Scientist: The target is a DUF2267 domain-containing protein from Candidatus Nomurabacteria: MRKNMKTIKENLVEMFELDKMPPEKAAETAERLGKLVFQAVLVRALPELSEKDFAEYEKIVGGQEGGEVIFKFLGEKVPDLEKIIAEEAESLRKELAGELTSV

The starting nanobody, numbered sequentially along its chain, is: QVQLQESGGGLVQAGGSLRLSCAASGRTFGIKAMGWFRQAPGKEREFVAAITWARGSTNYADSVKGRFTISRDNAKNTVYLQMNSLKPEDTAVYYCAALYLDPSGRFTLYWGQGTQVTVSS

Here is the predicted structure of the unmutated complex.
């Protein structure tokens, strides 16, 4: 079986220990952080697409709302997508940790 | 609209260097990333390098890693591509691209008109 790429949600659960929160709080946190990470991932991944693949991305966005569909498409077209996801999630974690320690 | 203007192309011998520039103008506040593509005669346009505007995160095509460096000057809305150790296979028209995020949350790519880079042996 082919190994599946770790998703944005899976990265967030691990890095922010969301499985150790009350379920309602974990869901709220995952949604907020997931939107930030998703946008940051798109900013890095979309420039790697060919013209044809960017046009296909636009059709997917226009026809459906779902990060999972977009994520699957990008995984097929952007070889370093898993690395990008992990880096952007970690960057967000560091920013939030730094913000908590500044006055 | 965003307008992109490339410069710095030209003829260079193999092993040489060139530095490309791309200045963005117009509605630049929505630019989130800029980068470079290239197209050789008879081939499809291919990704070369990109840099994010906020944090300066970079990505490179495998064929140029270690030889090309992308950088940015946010104050001038300008991206640069330093191309070292140039090879004849780097010969192409180089296109600047900008990834723009509009207020509705849609991403759009804007393209420059291109600048020719020719690497002679």
């Amino acid at each position: 079986m082919r190994k599946n790429m770790k998703t944005i949600k899976e990265n967030l659960v691990e890095m922010f220990e969301l499985d150790k929160m009350p379920p309602e709080k974990a869901a709220e946190t995952a949604e907020r952080l997931g939107k930030l990470v998703f946008q940051a991932v798109l900013v890095r991944a979309l420039p790697e697409l060919s013209e044809k693949d960017f046009a296909e991305y636009e059709k997917i966005v226009g026809g459906q709302e779902g990060g999972e569909v977009i994520f699957k498409f990008l995984g097929e077209k952007v070889p370093d997508l898993e690395k990008i996801i992990a880096e952007e999630a970690e960057s967000l974690r560091k920013e939030l940790a730094g913000e908590l320690t500044s006055v | 609209q965003v307008q992109l203007q490339e410069s710095g192309g030209g003829l260079v011998q193999a092993g040489g260097s060139l530095r490309l520039s791309c200045a963005a103008s117009g509605r630049t506040f929505g630019i989130k990333a800029m980068g470079w593509f290239r197209q050789a005669p008879g081939k499809e346009r291919e990704f070369v390098a990109a840099i994010t505007w906020a944090r300066g995160s970079t990505n490179y095509a495998d064929s140029v890693k270690g030889r090309f460096t992308i950088s940015r000057d946010n104050a001038k809305n300008t991206v640069y591509l330093q191309m070292n150790s140039l090879k004849p296979e780097d010969t192409a028209v180089y296109y600047c691209a900008a990834l723009y995020l509009d207020p509705s949350g849609r991403f759009t790519l804007y393209w420059g008109q291109g600048t020719q880079v020719t690497v002679s042996s």

Colleague: Every structure and binding effect we discuss is a computational prediction, not a measurement.

Scientist: Does L99R, in the binder's CDR3, undermine what the starting design does well?

Colleague: Yes, predicted binding falls sharply. L99 nestles against the target's V43, L46, P47 and F54, whereas the arginine variant finds no reliable pose. Burying a charge in that hydrophobic patch is probably too costly.

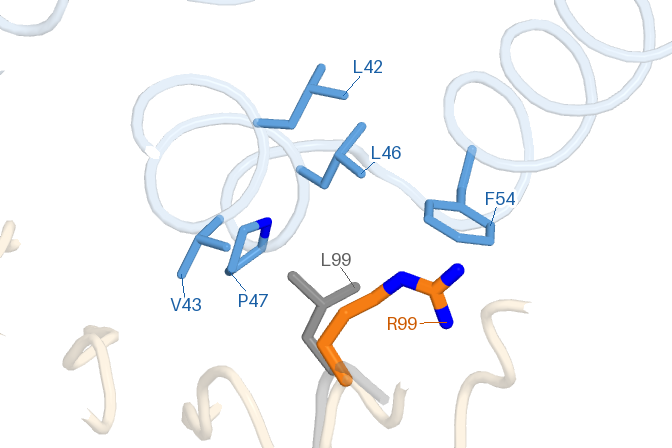
L99R overlaid on the parent's pose, with the old side chain gray, the new one orange, and target L42, V43, L46, P47 and F54 blue. Dashes in these pictures mark polar contacts in a single prediction; some don't hold up in repeat predictions, and the text doesn't count them.

Scientist: Rank R106G, also in CDR3, against the parent. Which binds more strongly?

Colleague: The parent, by a wide predicted margin. Binder R106 has no stable target contact, so contacts don't explain why the variant has no dependable pose. Glycine may make the loop too flexible.

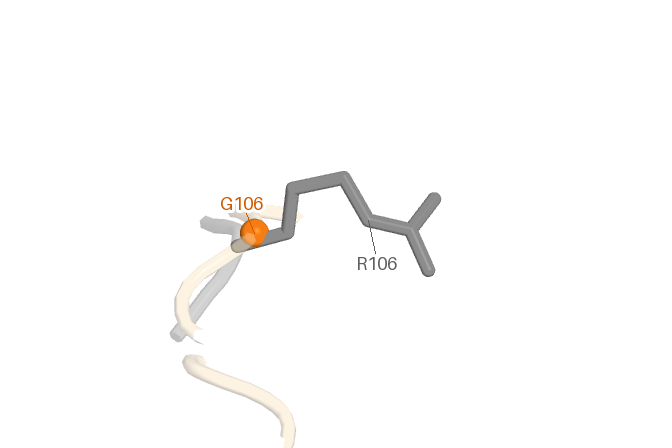
R106G overlaid on the parent's pose, with no target residue near enough to draw.

Scientist: What's the binding outcome of S57D, in CDR2?

Colleague: A large predicted reduction. The serine rests against target R44, but with aspartate no convincing pose emerges. An acid might seem suited to that arginine, yet target E88 is also nearby and may repel it.

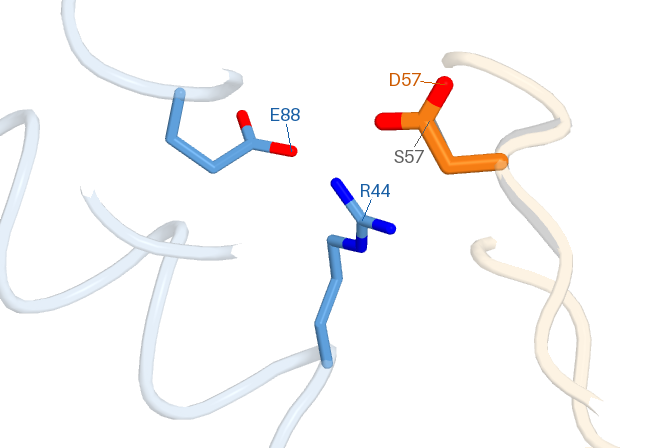
S57D overlaid on the parent's pose, beside target R44 and E88.

Scientist: Does S57G undermine the parent's binding?

Colleague: Yes, it is predicted to bind more weakly. Glycine gives up the contact with target R44, and binder N59 loses its hydrogen bond to target D80. The serine may help steady this stretch of CDR2.

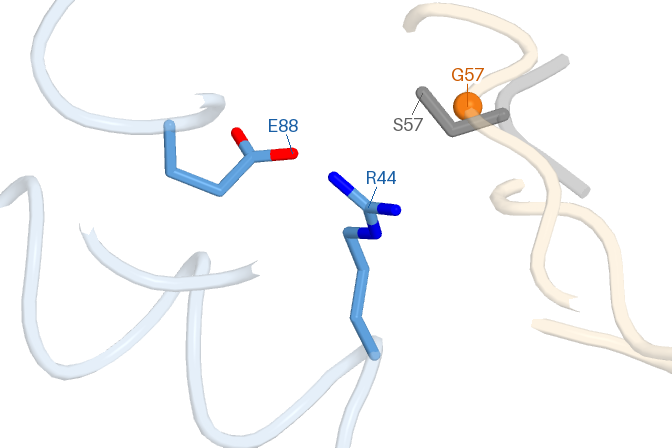
S57G with target R44 and E88.

Scientist: How does N59K, in CDR2, rank against the parent?

Colleague: The variant is predicted to be stronger, and it becomes the parent. Asparagine hydrogen-bonds to the target's R44, E48 and D80. Lysine lies along E48 and forms salt bridges with both acids, so a positive charge seems a better match here.

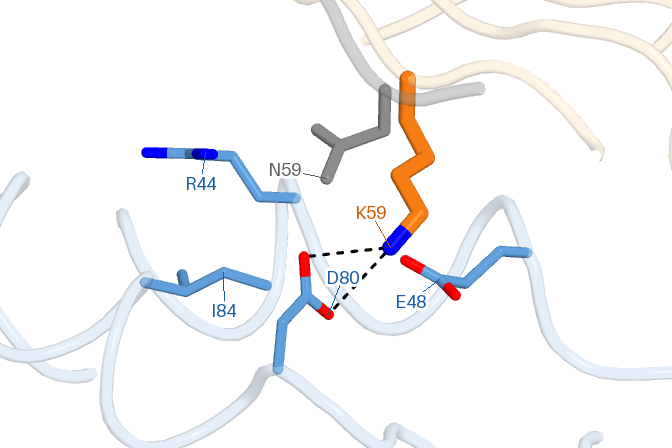
N59K with target R44, E48, D80 and I84.

Scientist: What's the outcome of L109R, in CDR3?

Colleague: A predicted improvement, carried forward alongside N59K. Leucine contacts only target F54. Arginine keeps that packing and adds hydrogen bonds to the target backbone at P47, L49 and S50, while binder F107 picks up target Q39. Arginine's long stem probably stands in for leucine while its tip reaches carbonyl oxygens exposed where the helix ends.

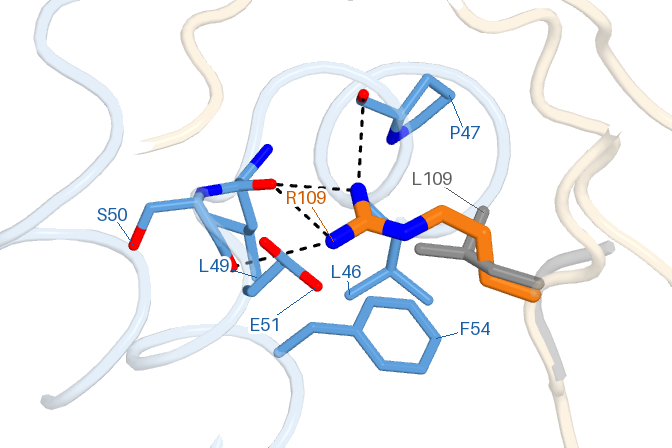
L109R with target L46, P47, L49, S50, E51 and F54.

Scientist: Does R109Y undermine what this parent does well?

Colleague: Yes, modelled binding is much weaker. Tyrosine still meets target F54, but the backbone hydrogen bonds vanish. The binder's F37, R45 and L99 also lose their packing against the target's L49, E51 and F54, respectively. A hydrogen bond gained between binder R55 and target S91 evidently cannot compensate.

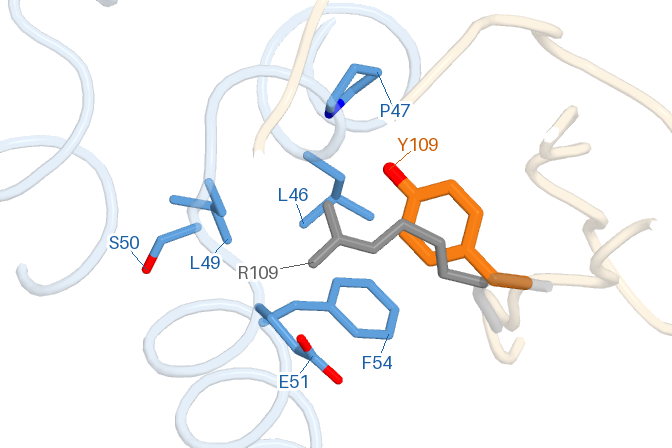
R109Y with target L46, P47, L49, S50, E51 and F54.

Scientist: Which binds more strongly, R109E or the parent?

Colleague: The predictions favor the parent by far. With glutamate, the binder has no trustworthy pose. A carboxylate cannot donate the hydrogen bonds that arginine offers the target backbone, and it may also repel target E51.

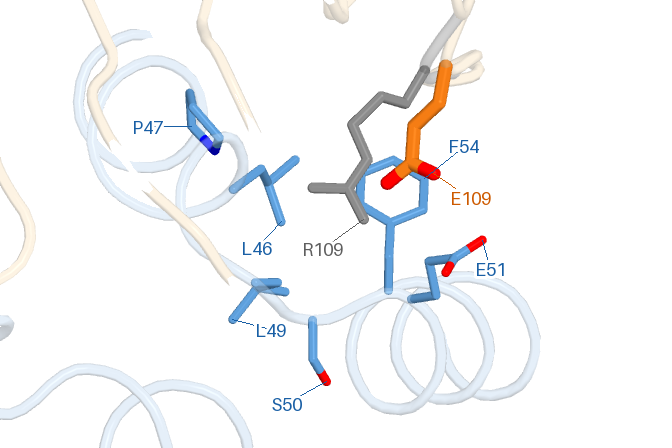
R109E overlaid on the parent's pose, with target L46, P47, L49, S50, E51 and F54.

Scientist: What does T108I, next door in CDR3, do to binding?

Colleague: No meaningful shift is predicted, so the parent stays. Threonine and isoleucine both just graze target F54, so the extra hydrophobic surface probably goes unused. Binder F37 gains a contact with target E48, without apparent benefit.

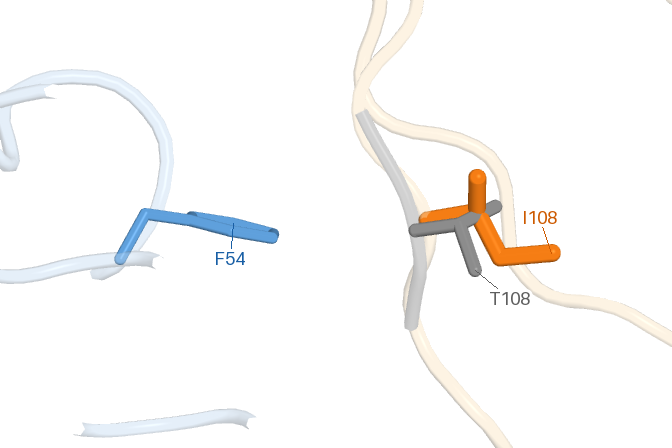
T108I with target F54.

Scientist: Does S57G undermine binding in the current parent?

Colleague: No, this time it keeps pace in the predictions, though it isn't adopted. Serine now only brushes target R44, and glycine makes no lasting contact. Binder T52 loses its contact with R44 too. Perhaps the binder's K59 and R109 anchor it well enough to make the serine dispensable. A mutation's effect can depend on its background.

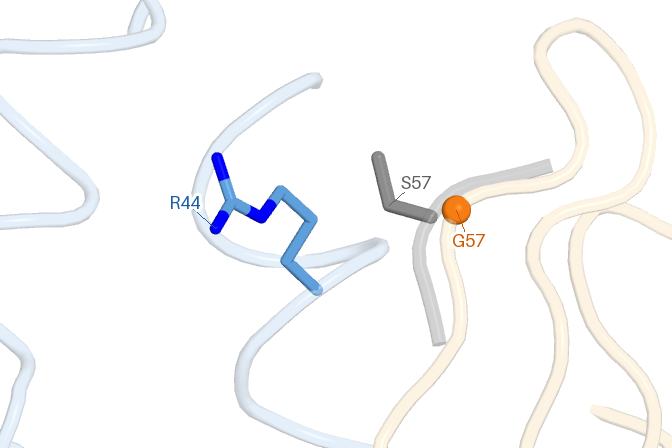
S57G with target R44.

Scientist: Rank K59H against the parent.

Colleague: They look equivalent in predicted binding, and lysine stays. Histidine gives up the salt bridges to target E48 and D80, but packs against E48 and hydrogen-bonds to it. Binder R55 also gains a hydrogen bond to target S91. Together these may offset the loss, so a full positive charge seems optional.

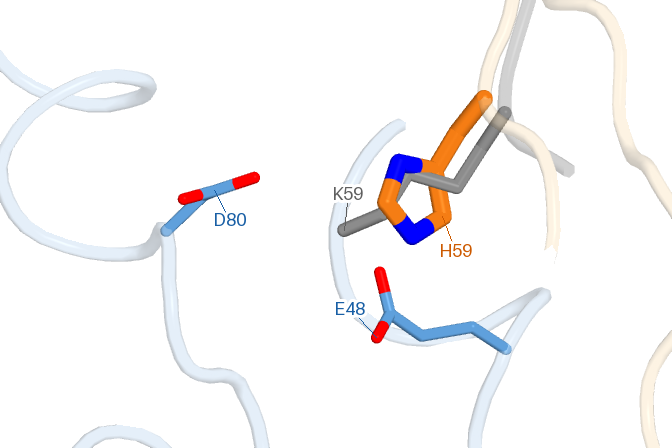
K59H with target E48 and D80.

Scientist: What's the binding outcome of R55K, in CDR2?

Colleague: Essentially no computed change, so arginine remains. Both side chains form a salt bridge with target E88, and lysine adds a hydrogen bond to target S91. The shared charge is probably what counts.

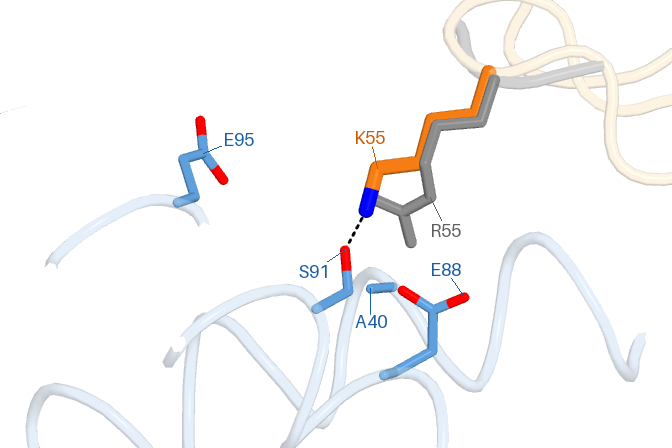
R55K with target A40, E88, S91 and E95.

Scientist: Does S57T undermine the parent?

Colleague: No, predicted binding holds level, and the parent is retained. Threonine settles against target R44, which serine only skims, but that closer fit seems to add little.

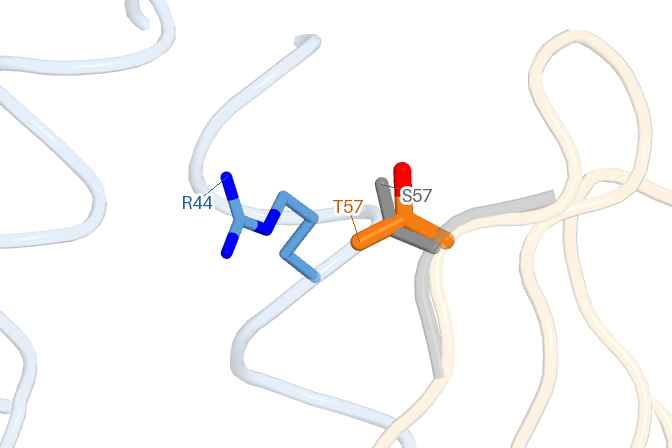
S57T with target R44.

Scientist: Between R109W and the parent, which is stronger?

Colleague: The parent is expected to bind far more strongly. Tryptophan lies against target P47 and F54 but makes none of arginine's backbone hydrogen bonds. The binder's framework residues F37, R45 and F47 also lose packing with target L49, E51 and E48, respectively. As with tyrosine, a bulky ring may nudge the neighboring surfaces apart.

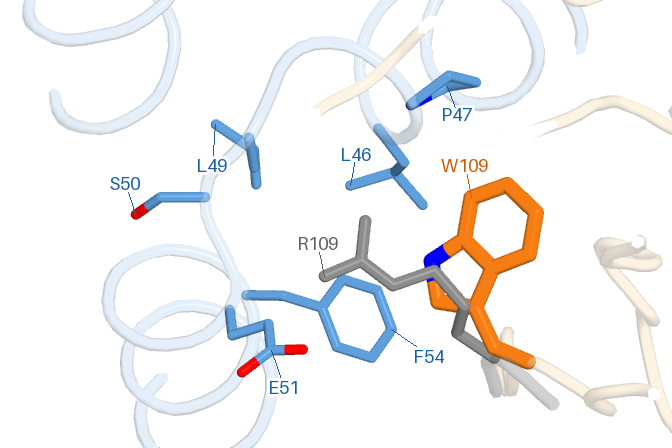
R109W with target L46, P47, L49, S50, E51 and F54.

Scientist: What comes of S57N?

Colleague: No real shift in predicted binding, so serine stays. Asparagine turns a glancing contact with target R44 into proper packing. Its similarity in size to aspartate suggests that charge is the trouble with S57D, although those variants have different parents.

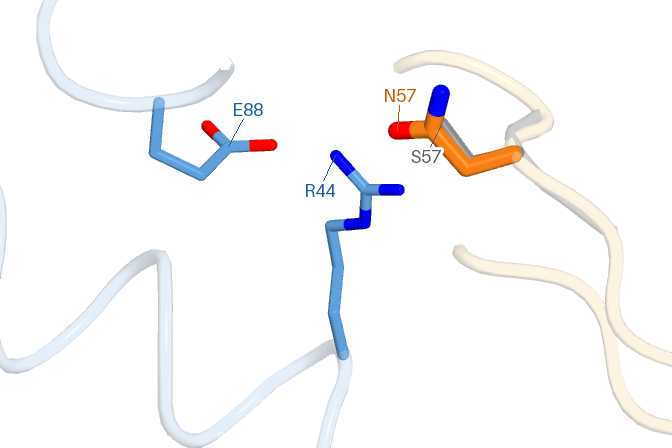
S57N with target R44 and E88.

Scientist: Does R106S, in CDR3, undermine anything?

Colleague: No, it is predicted to keep pace, and the parent stands. Arginine lightly touches target V61 and G62, while serine has no consistent contact. The long side chain appears unnecessary here. That fits a flexibility problem in R106G, though again the parents differ.

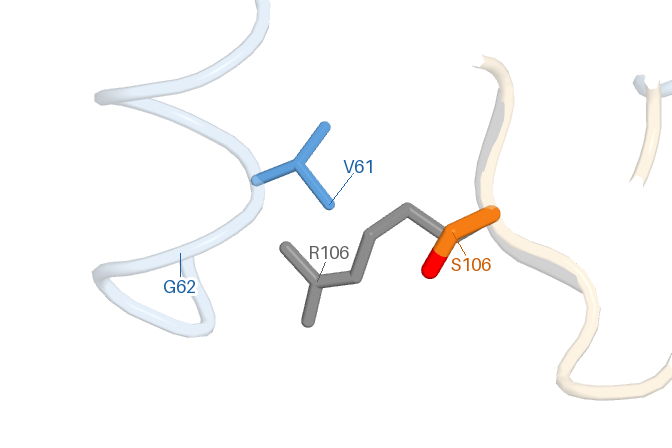
R106S with target V61 and G62.

Scientist: Which design is best overall?

Colleague: The one carrying N59K and L109R, which has a confidently modelled interface and is predicted to bind far better than the start: QVQLQESGGGLVQAGGSLRLSCAASGRTFGIKAMGWFRQAPGKEREFVAAITWARGSTKYADSVKGRFTISRDNAKNTVYLQMNSLKPEDTAVYYCAALYLDPSGRFTRYWGQGTQVTVSS

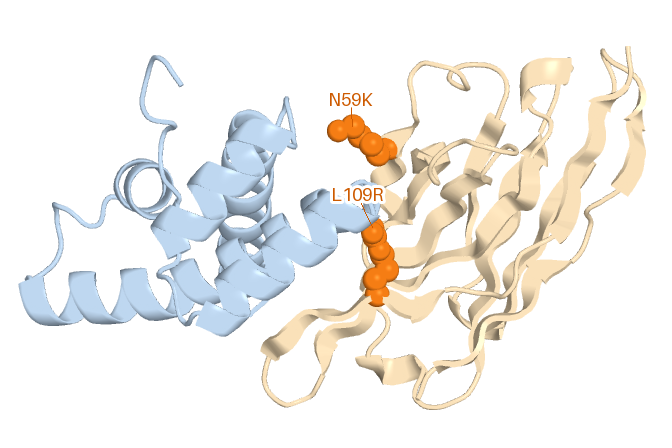
The final complex, with the target pale blue, the binder pale orange, and the N59K and L109R side chains as orange spheres.

Scientist: So what does this target want from a binder?

Colleague: The predictions favor a hydrophobic center with well-matched polar edges. The binder's L99 and F107 cover the target patch formed by L42, V43, L46, P47 and F54. Framework F37 and F47 extend that packing over target P47 to L49, with the binder's K32, T52 and L101 adding contacts along the helix.

At binder position 109, they favor arginine, which both packs against target F54 and donates hydrogen bonds to the target backbone. At 59, lysine or histidine suits target E48, and at 55, arginine or lysine pairs with target E88. Binder R45 supplies another salt bridge, to target E51.

In the improved design, binder positions 57, 106 and 108 tolerate the uncharged replacements tried. The predictions argue against arginine at 99 and against aromatic rings or an acid at 109. In the starting background at least, they also disfavor aspartate at 57 and glycine at 57 or 106.